The site on DNA N-6-adenine-methyltransferase poses a mixed chemical problem. It is built mostly from loops, where prolines and aromatic rings lie among charged side chains and exposed backbone, so a binder must cover nonpolar surface while satisfying the polar groups beside it. All structures and outcomes here are model predictions, plausible but never checked by experiment.

Target sequence: MNTDLMFSSKTDLWYTPIDFYEGLNSEFNFTLDPCSTHKNAKCAKHFTEDDNGLLQNWGGEVVFCNPPYGRVLKEWVKKASDEAKKPNTTVVMLIPARTDTTYFHDYIYNKAKEVRFIRGRLKFGGSKNAAPFPSMVVVF

Starting nanobody: EVQLVESGGGLVQAGGSLRLFCAASGFTVEDYYMAWLRQAPGKRREWVALIDVDGRTEYADSVKDRFTISRDNAKNTVSLQMNSLKPEDTAIYFCARIYNSSRLLWGQGTQVTVSS

The predicted pose of the binder on its target:
């Protein structure tokens, strides 16, 4: 019996709409994906889960950061904020638009170079309906 | 290893109720956005319900006031209480962990069939 068919969980790529990503990439020309959870990342330079992007140096890069959501997100926002202080470094994050969070107030509000609140909600992965949370792009 | 295992599906009459369960292993459900999705025959997958790390919930309009998502942190489970079921609720129901905007982890699903 193949346990992958009976008890395995699946990862289904729930893609950010391609036009949305390509718009950002045409603007920023990303060079690093520090939280690469998809093998088809747009950046030749990327860090995988085994590398742990939180422990890596992002200096001198134009970073597209699509970090894990939830409780760990604050650590990624802090990392992005800190790394963006390095010379020639830009970090662009795509994260939930939660303005009542500590990560927003500690690292983003009146501290990021730019916050772009996405109008409406993104549709991911061919879903019939929009995602159940709003998104923002944060530029450090 | 990270896994989600759904259970509790079955055949139920219209107007009836059913409770689905999702057991998680390899991670803590309270640390992530957790969700239920469903896929009816010949249809695209759709969001049904979400619970965030702060316990806030969101529902698709089609199930609002009939379905309730909840989390049991001690058992590391997520559940979906489904009341006032309709034939259009017939679908495979998937528990999901939302990793980021591009990726989610989901289980094999559990079949719910609502007869008229």
């Amino acid at each position: 019996m193949n346990t992958d068919l009976m008890f395995s969980s699946k990862t289904d790529l729930w893609y950010t709409p391609i036009d949305f990503y390509e718009g950002l990439n045409s603007e920023f020309n990303f060079t690093l994906d520090p939280c690469s959870t998809h093998k088809n990342a747009k950046c030749a330079k990327h860090f995988t889960e085994d590398d742990n992007g939180l422990l890596q140096n992002w200096g001198g890069e134009v970073v597209f950061c699509n970090p894990p959501y939830g409780r760990v997100l604050k650590e990624w926002v802090k990392k992005a904020s800190d790394e963006a202080k390095k010379p020639n470094t830009t970090v662009v994050m795509l994260i939930p638009a939660r303005t009542d969070t500590t990560y927003f107030h500690d690292y983003i509000y009146n501290k990021a170079k730019e916050v772009r609140f996405i109008r409406g909600r993104l549709k991911f992965g061919g879903s019939k309906n929009a995602a159940p949370f709003p998104s923002m792009v944060v530029v450090f | 290893e990270v896994q989600l295992v759904e259970s509790g599906g079955g055949l139920v009459q219209a107007g009836g109720s059913l409770r689905l369960f999702c057991a998680a292993s390899g991670f803590t459900v309270e640390d992530y956005y957790m969700a239920w999705l469903r896929q009816a025959p010949g249809k695209r997958r759709e969001w049904v319900a979400l619970i965030d790390v702060d316990g806030r919930t969101e529902y698709a309009d089609s199930v609002k006031d009939r379905f309730t998502i909840s989390r049991d942190n001690a058992k590391n489970t997520v559940s979906l209480q489904m009341n006032s079921l309709k034939p259009e609720d017939t679908a495979i129901y998937f528990c999901a962990r939302i990793y980021n905007s591009s990726r989610l982890l989901w289980g094999q699903g559990t079949q719910v069939t609502v007869s008229s």

Residues are numbered sequentially along each chain, rather than by an antibody scheme. Mutations are always in the binder, and each trial was made on, and compared with, the best design so far, called the template.

## Trial 1: Y33R and L104F

With Y33R and L104F, the predicted interface was less stable. In CDR1, Y33 had lain against the target's G70, P96 and F133 and hydrogen-bonded to its R98. Arginine lost that bond and brought positive charge near R98, a plausible penalty. In CDR3, F104 kept the leucine's contacts and added the target's F124.

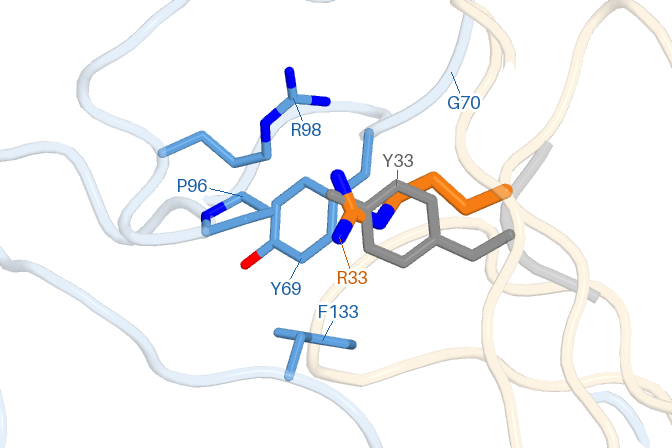
Y33R near target residues Y69, P96, R98 and F133, with the old side chain gray, the new one orange and the target's residues blue. Here and below, any dashes link polar atoms that lie close in one sampled model; the discussion ignores those that don't recur across predictions.

## Trial 2: S101A and L104D

The S101A, L104D variant was predicted to bind about as strongly as the template, which stayed in place. CDR3's A101 gave up hydrogen bonds to the target's T16 and N66 but kept its backbone bonds and touched target L94. D104 made no lasting contact, and the pose shifted. Neither original side chain seemed indispensable.

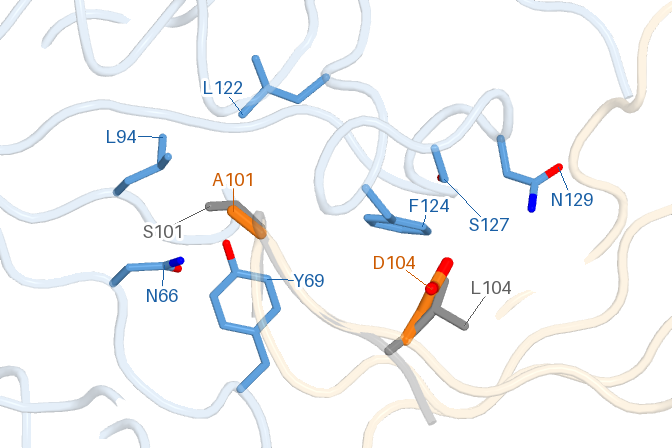
S101A and L104D with target residues N66, Y69, L94 and F124.

## Trial 3: D31Y and L50A

D31Y and L50A gave a binder modelled as roughly as tight as the template, and were not kept. CDR1's Y31 traded a salt bridge with the target's R71 for a hydrogen bond, preserving the backbone pairing. In CDR2, the smaller A50 still reached the target's P132.

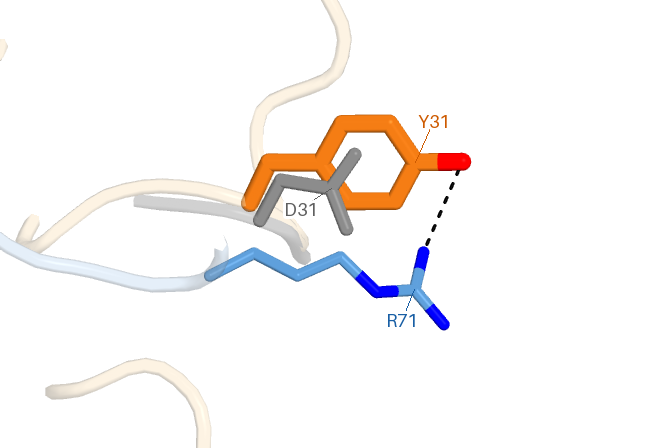
D31Y beside the target's R71.

## Trial 4: D52Y and S102D

In silico, affinity improved with D52Y and S102D, and this variant became the template. CDR2's Y52 replaced a salt bridge to the target's R98 with packing against R98 and F133. CDR3's D102 still hydrogen-bonded to the target's T16 and N66, as serine had, and added a salt bridge to its K42. Either change could have supplied the gain.

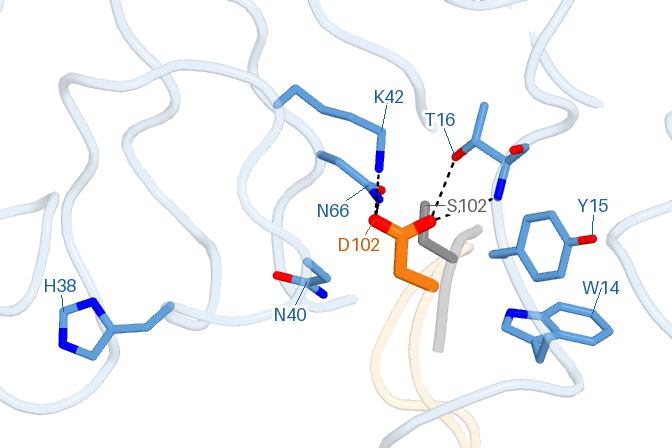
S102D among target residues W14, T16, K42 and N66.

## Trial 5: E58R and Y99K

After E58R and Y99K, the modelled interface was far less stable. CDR2's E58 had formed a salt bridge with the target's R121, and arginine set like charges together, despite new contacts with target P132 and F133. CDR3's K99 kept its backbone bond to the target's Y69 but lost the ring's packing on P68.

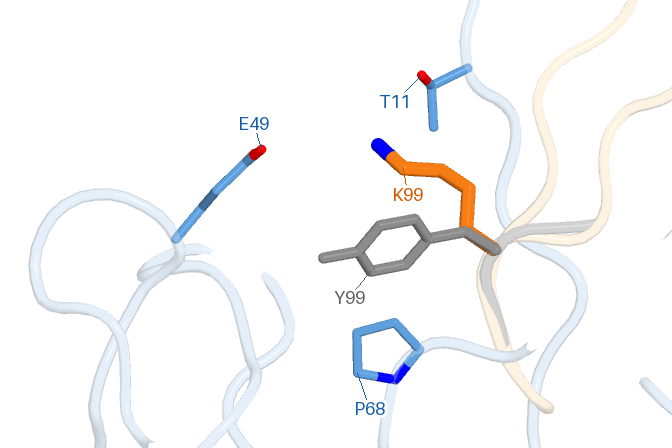
Y99K with target residues T11, E49 and P68.

## Trial 6: Y33R and D102E

The Y33R, D102E variant was predicted to bind much more weakly. It could not be placed reliably on the target, so its contacts offered no explanation. Arginine again removed the ring at 33, while the longer glutamate may have fitted the target's T16, K42 and N66 less well than aspartate.

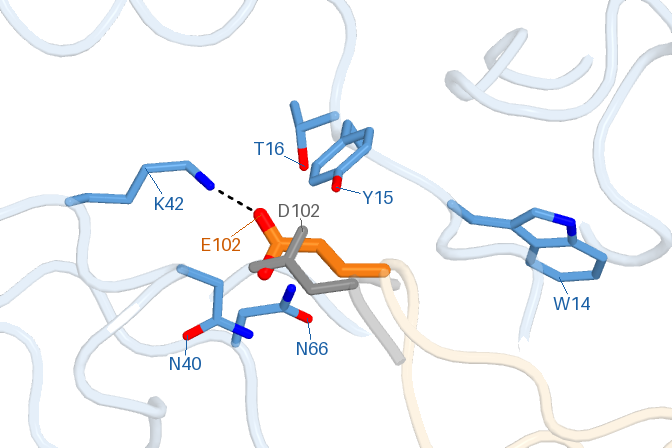
D102E with target residues T16, K42 and N66.

## Trial 7: Y52F, I98S and L104K

Y52F, I98S and L104K produced a far looser binder by prediction, again without a dependable pose. In the template, the binder's Y52 and I98 had both touched the target's F133, and L104 its W14. Making two nonpolar CDR3 contacts polar was a plausible cause, though no mutation could be singled out.

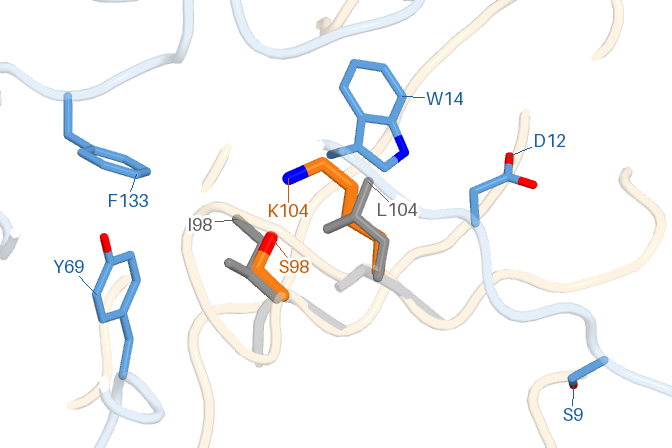
L104K and I98S with target residues D12, W14, Y69 and F133.

## Trial 8: Y33L and D102W

Computed affinity declined with Y33L and D102W. L33 retained the target's Y69 but lost G70 and P96. W102 spread over the target's Y15, T16, K42, F64 and N66, yet this packing apparently did not make up for the lost contacts, including the aspartate's salt bridge.

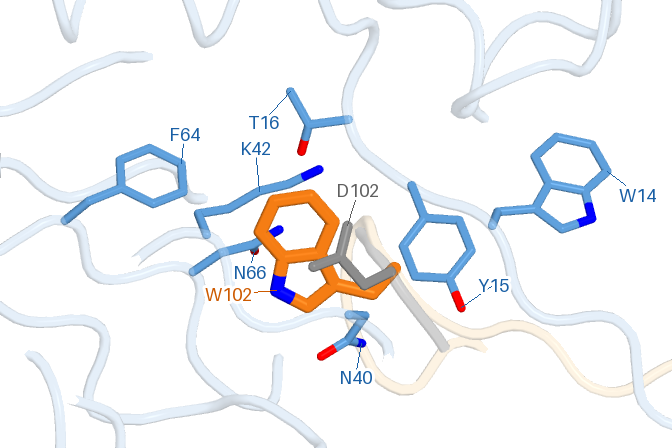
D102W among target residues Y15, T16, K42, F64 and N66.

## Trial 9: V53A and Y99F

V53A and Y99F made the predicted interface more stable, and both were carried forward. CDR2's A53 still touched the target's G70, while F99 preserved the packing on target P68 and the backbone bond to Y69. The tyrosine hydroxyl seemed unnecessary, but the contacts did not explain the gain.

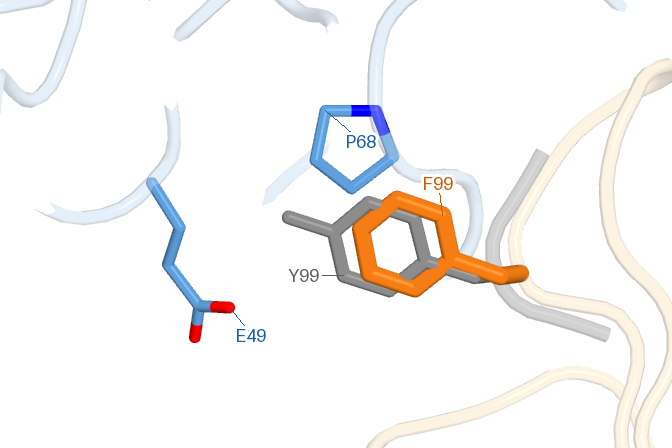
Y99F with target residues E49 and P68.

## Trial 10: Y52G and S101I

The Y52G, S101I variant was expected to bind far less strongly. Glycine abandoned the packing on the target's R98 and F133. I101 exchanged the serine's hydrogen bonds for nonpolar contacts with the target's Y69, L94, L122, F124 and F133. This pairing alone could not show which trade was costly.

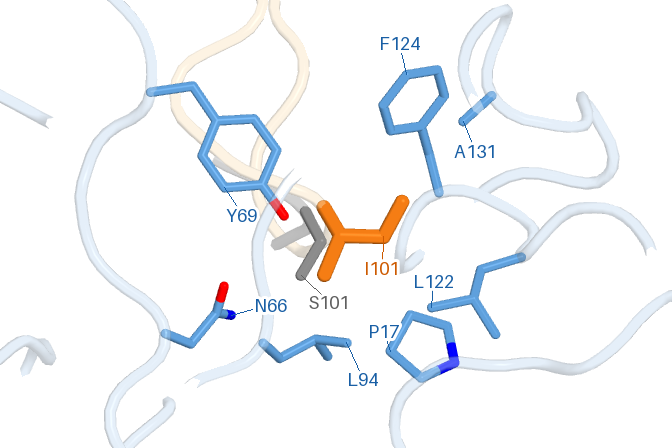
S101I among target residues Y69, L94, L122 and F124.

## Trial 11: Y33W and N100D

With Y33W and N100D, the modelled binder was much looser. W33 kept the tyrosine's packing and added the target's R98. CDR3's N100 had packed on target N66 and Y69 and hydrogen-bonded to the N66 backbone, whereas aspartate only grazed that loop. A carboxylate cannot donate a hydrogen bond as an amide can, which may explain the loss.

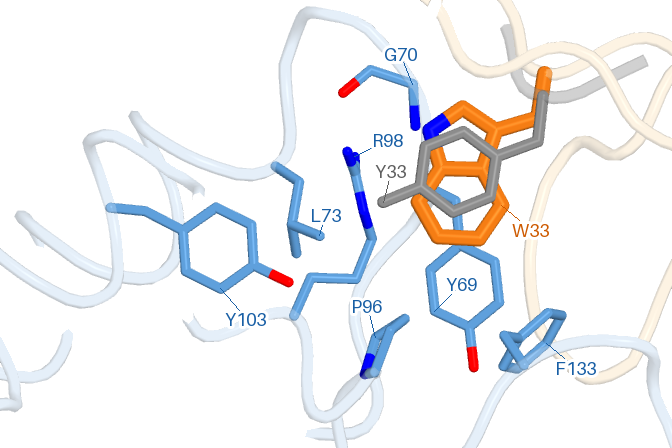
Y33W with target residues Y69, G70, P96, R98 and F133.

## Trial 12: R56W and D102V

In silico, affinity fell sharply with R56W and D102V. CDR2's W56 packed on the target's R98, relieving a close approach of like charges but sacrificing the salt bridge to target D100. V102 lay against the target's W14, Y15 and T16, without the bonds to K42 and N66. Losing two salt bridges probably outweighed the new packing.

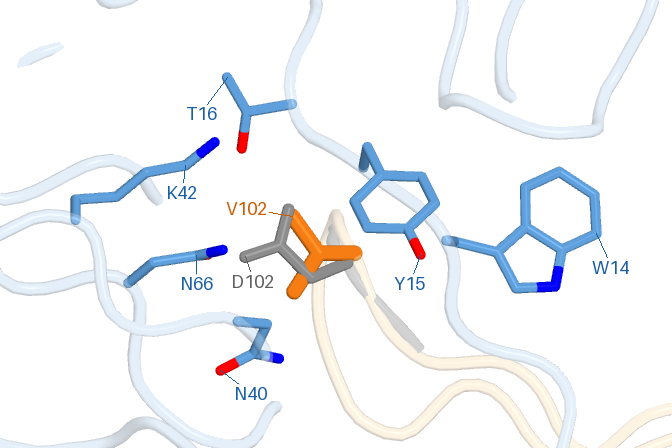
D102V with target residues W14, T16, K42 and N66.

## Trial 13: Y33M, S101I and L104I

After Y33M, S101I and L104I, the predicted interface was more stable, giving a new template in a shifted pose. I101 nestled among the target's P17, Y69, L122, F124 and F133 and paired its backbone with G125. I104 left the target's D12 and W14 for F124, and M33 kept target Y69 and F133. Since S101I also featured in trial 10, the drop there may have come from Y52G, though the new pose complicates the comparison.

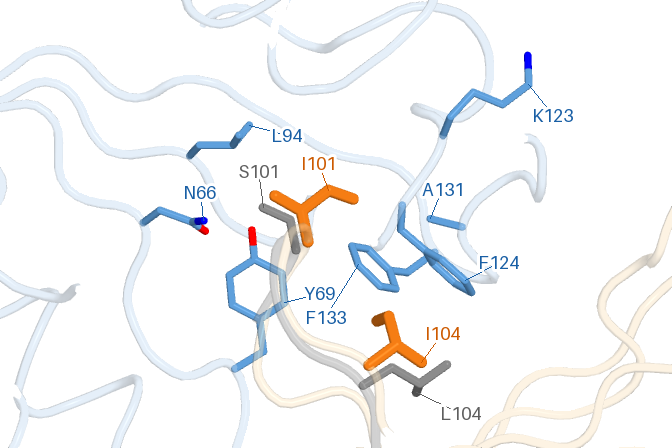
S101I and L104I with target residues Y69, L94, F124 and F133.

## Trial 14: Y52R, A53V and D54K

The Y52R, A53V, D54K variant was predicted to bind far more weakly. R52 placed positive charge against the target's R98, and K54 forfeited the aspartate's salt bridge to that same arginine. V53 kept the alanine's contacts with target G70 and R71, so electrostatics seemed the likelier cause.

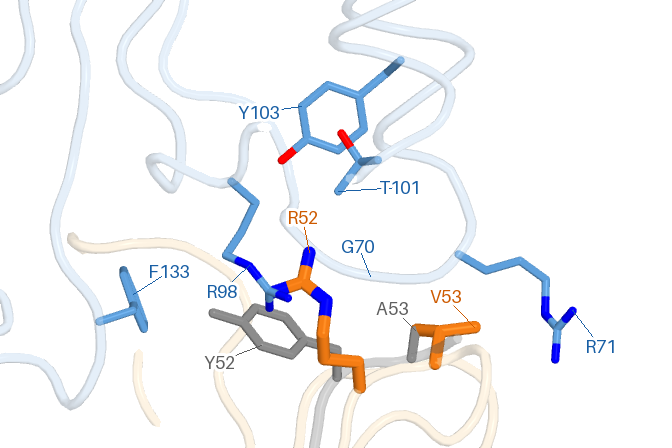
Y52R and A53V with target residues G70, R71, R98 and F133.

## Trial 15: Y32L, R56G and R103Y

Y32L, R56G and R103Y yielded a much looser predicted binder, and the pose moved. CDR1's position 32 only brushed the target either way. G56 lost the salt bridge to target D100, and CDR3's Y103 exchanged the one to target E49 for contacts with L13, W14 and N40. The missing charge pairs plausibly mattered most.

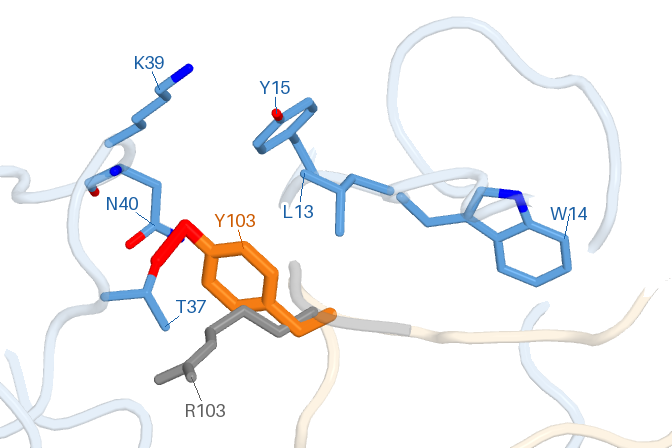
R103Y, with the old binder overlaid on the new pose, near target residues L13, W14 and N40.

## Trial 16: E58Q and D102Y

Computed affinity declined with E58Q and D102Y, and the template stayed. Position 58 had little contact before or after. Y102 packed on the target's P17, K42, F64 and N66 but lost the K42 salt bridge and N66 hydrogen bond, which pointed to 102 as the probable cause.

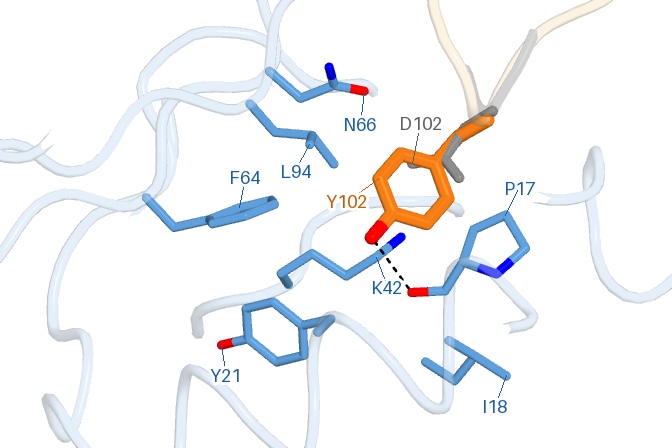
D102Y among target residues P17, K42, F64 and N66.

## What the target wants

The best design came from trial 13 and carried Y33M, D52Y, V53A, Y99F, S101I, S102D and L104I. Its interface was confidently modelled, and it was predicted to bind far better than the starting nanobody.

Final sequence: EVQLVESGGGLVQAGGSLRLFCAASGFTVEDYMMAWLRQAPGKRREWVALIYADGRTEYADSVKDRFTISRDNAKNTVSLQMNSLKPEDTAIYFCARIFNIDRILWGQGTQVTVSS

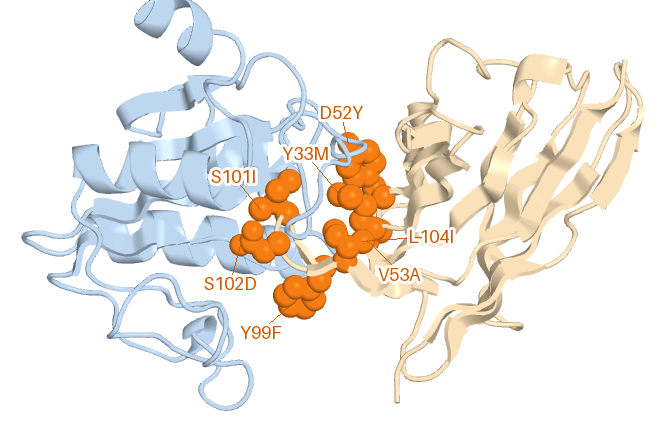
The final complex, with the target pale blue, the binder pale orange and side chains that differ from the start as orange spheres.

The predictions favored a nonpolar core bordered by matched charges, though mutations always came in groups, so individual roles remain inferences. In the binder's CDR3, they favored a ring at 99 against target P68, an amide at 100 for the N66 backbone, and isoleucines at 98, 101 and 104 around target F124 and F133. Methionine suited 33 in the final pose, while tyrosine at 52 and alanine at 53 covered the target's R98 and G70.

Around that core, they favored the binder's D54 facing target R98, R56 facing D100, D102 facing K42 and N66, and R103 facing E49. Binder residues E30 and D31 engaged target R71, although 31 tolerated tyrosine.

The predictions argued against adding positive charge near the target's R98 or R121, removing the side chain at binder position 52, and trading the salt bridges at 56 or 102 for bulk. Every variant that replaced the binder's D102, even with glutamate, was predicted to bind less well.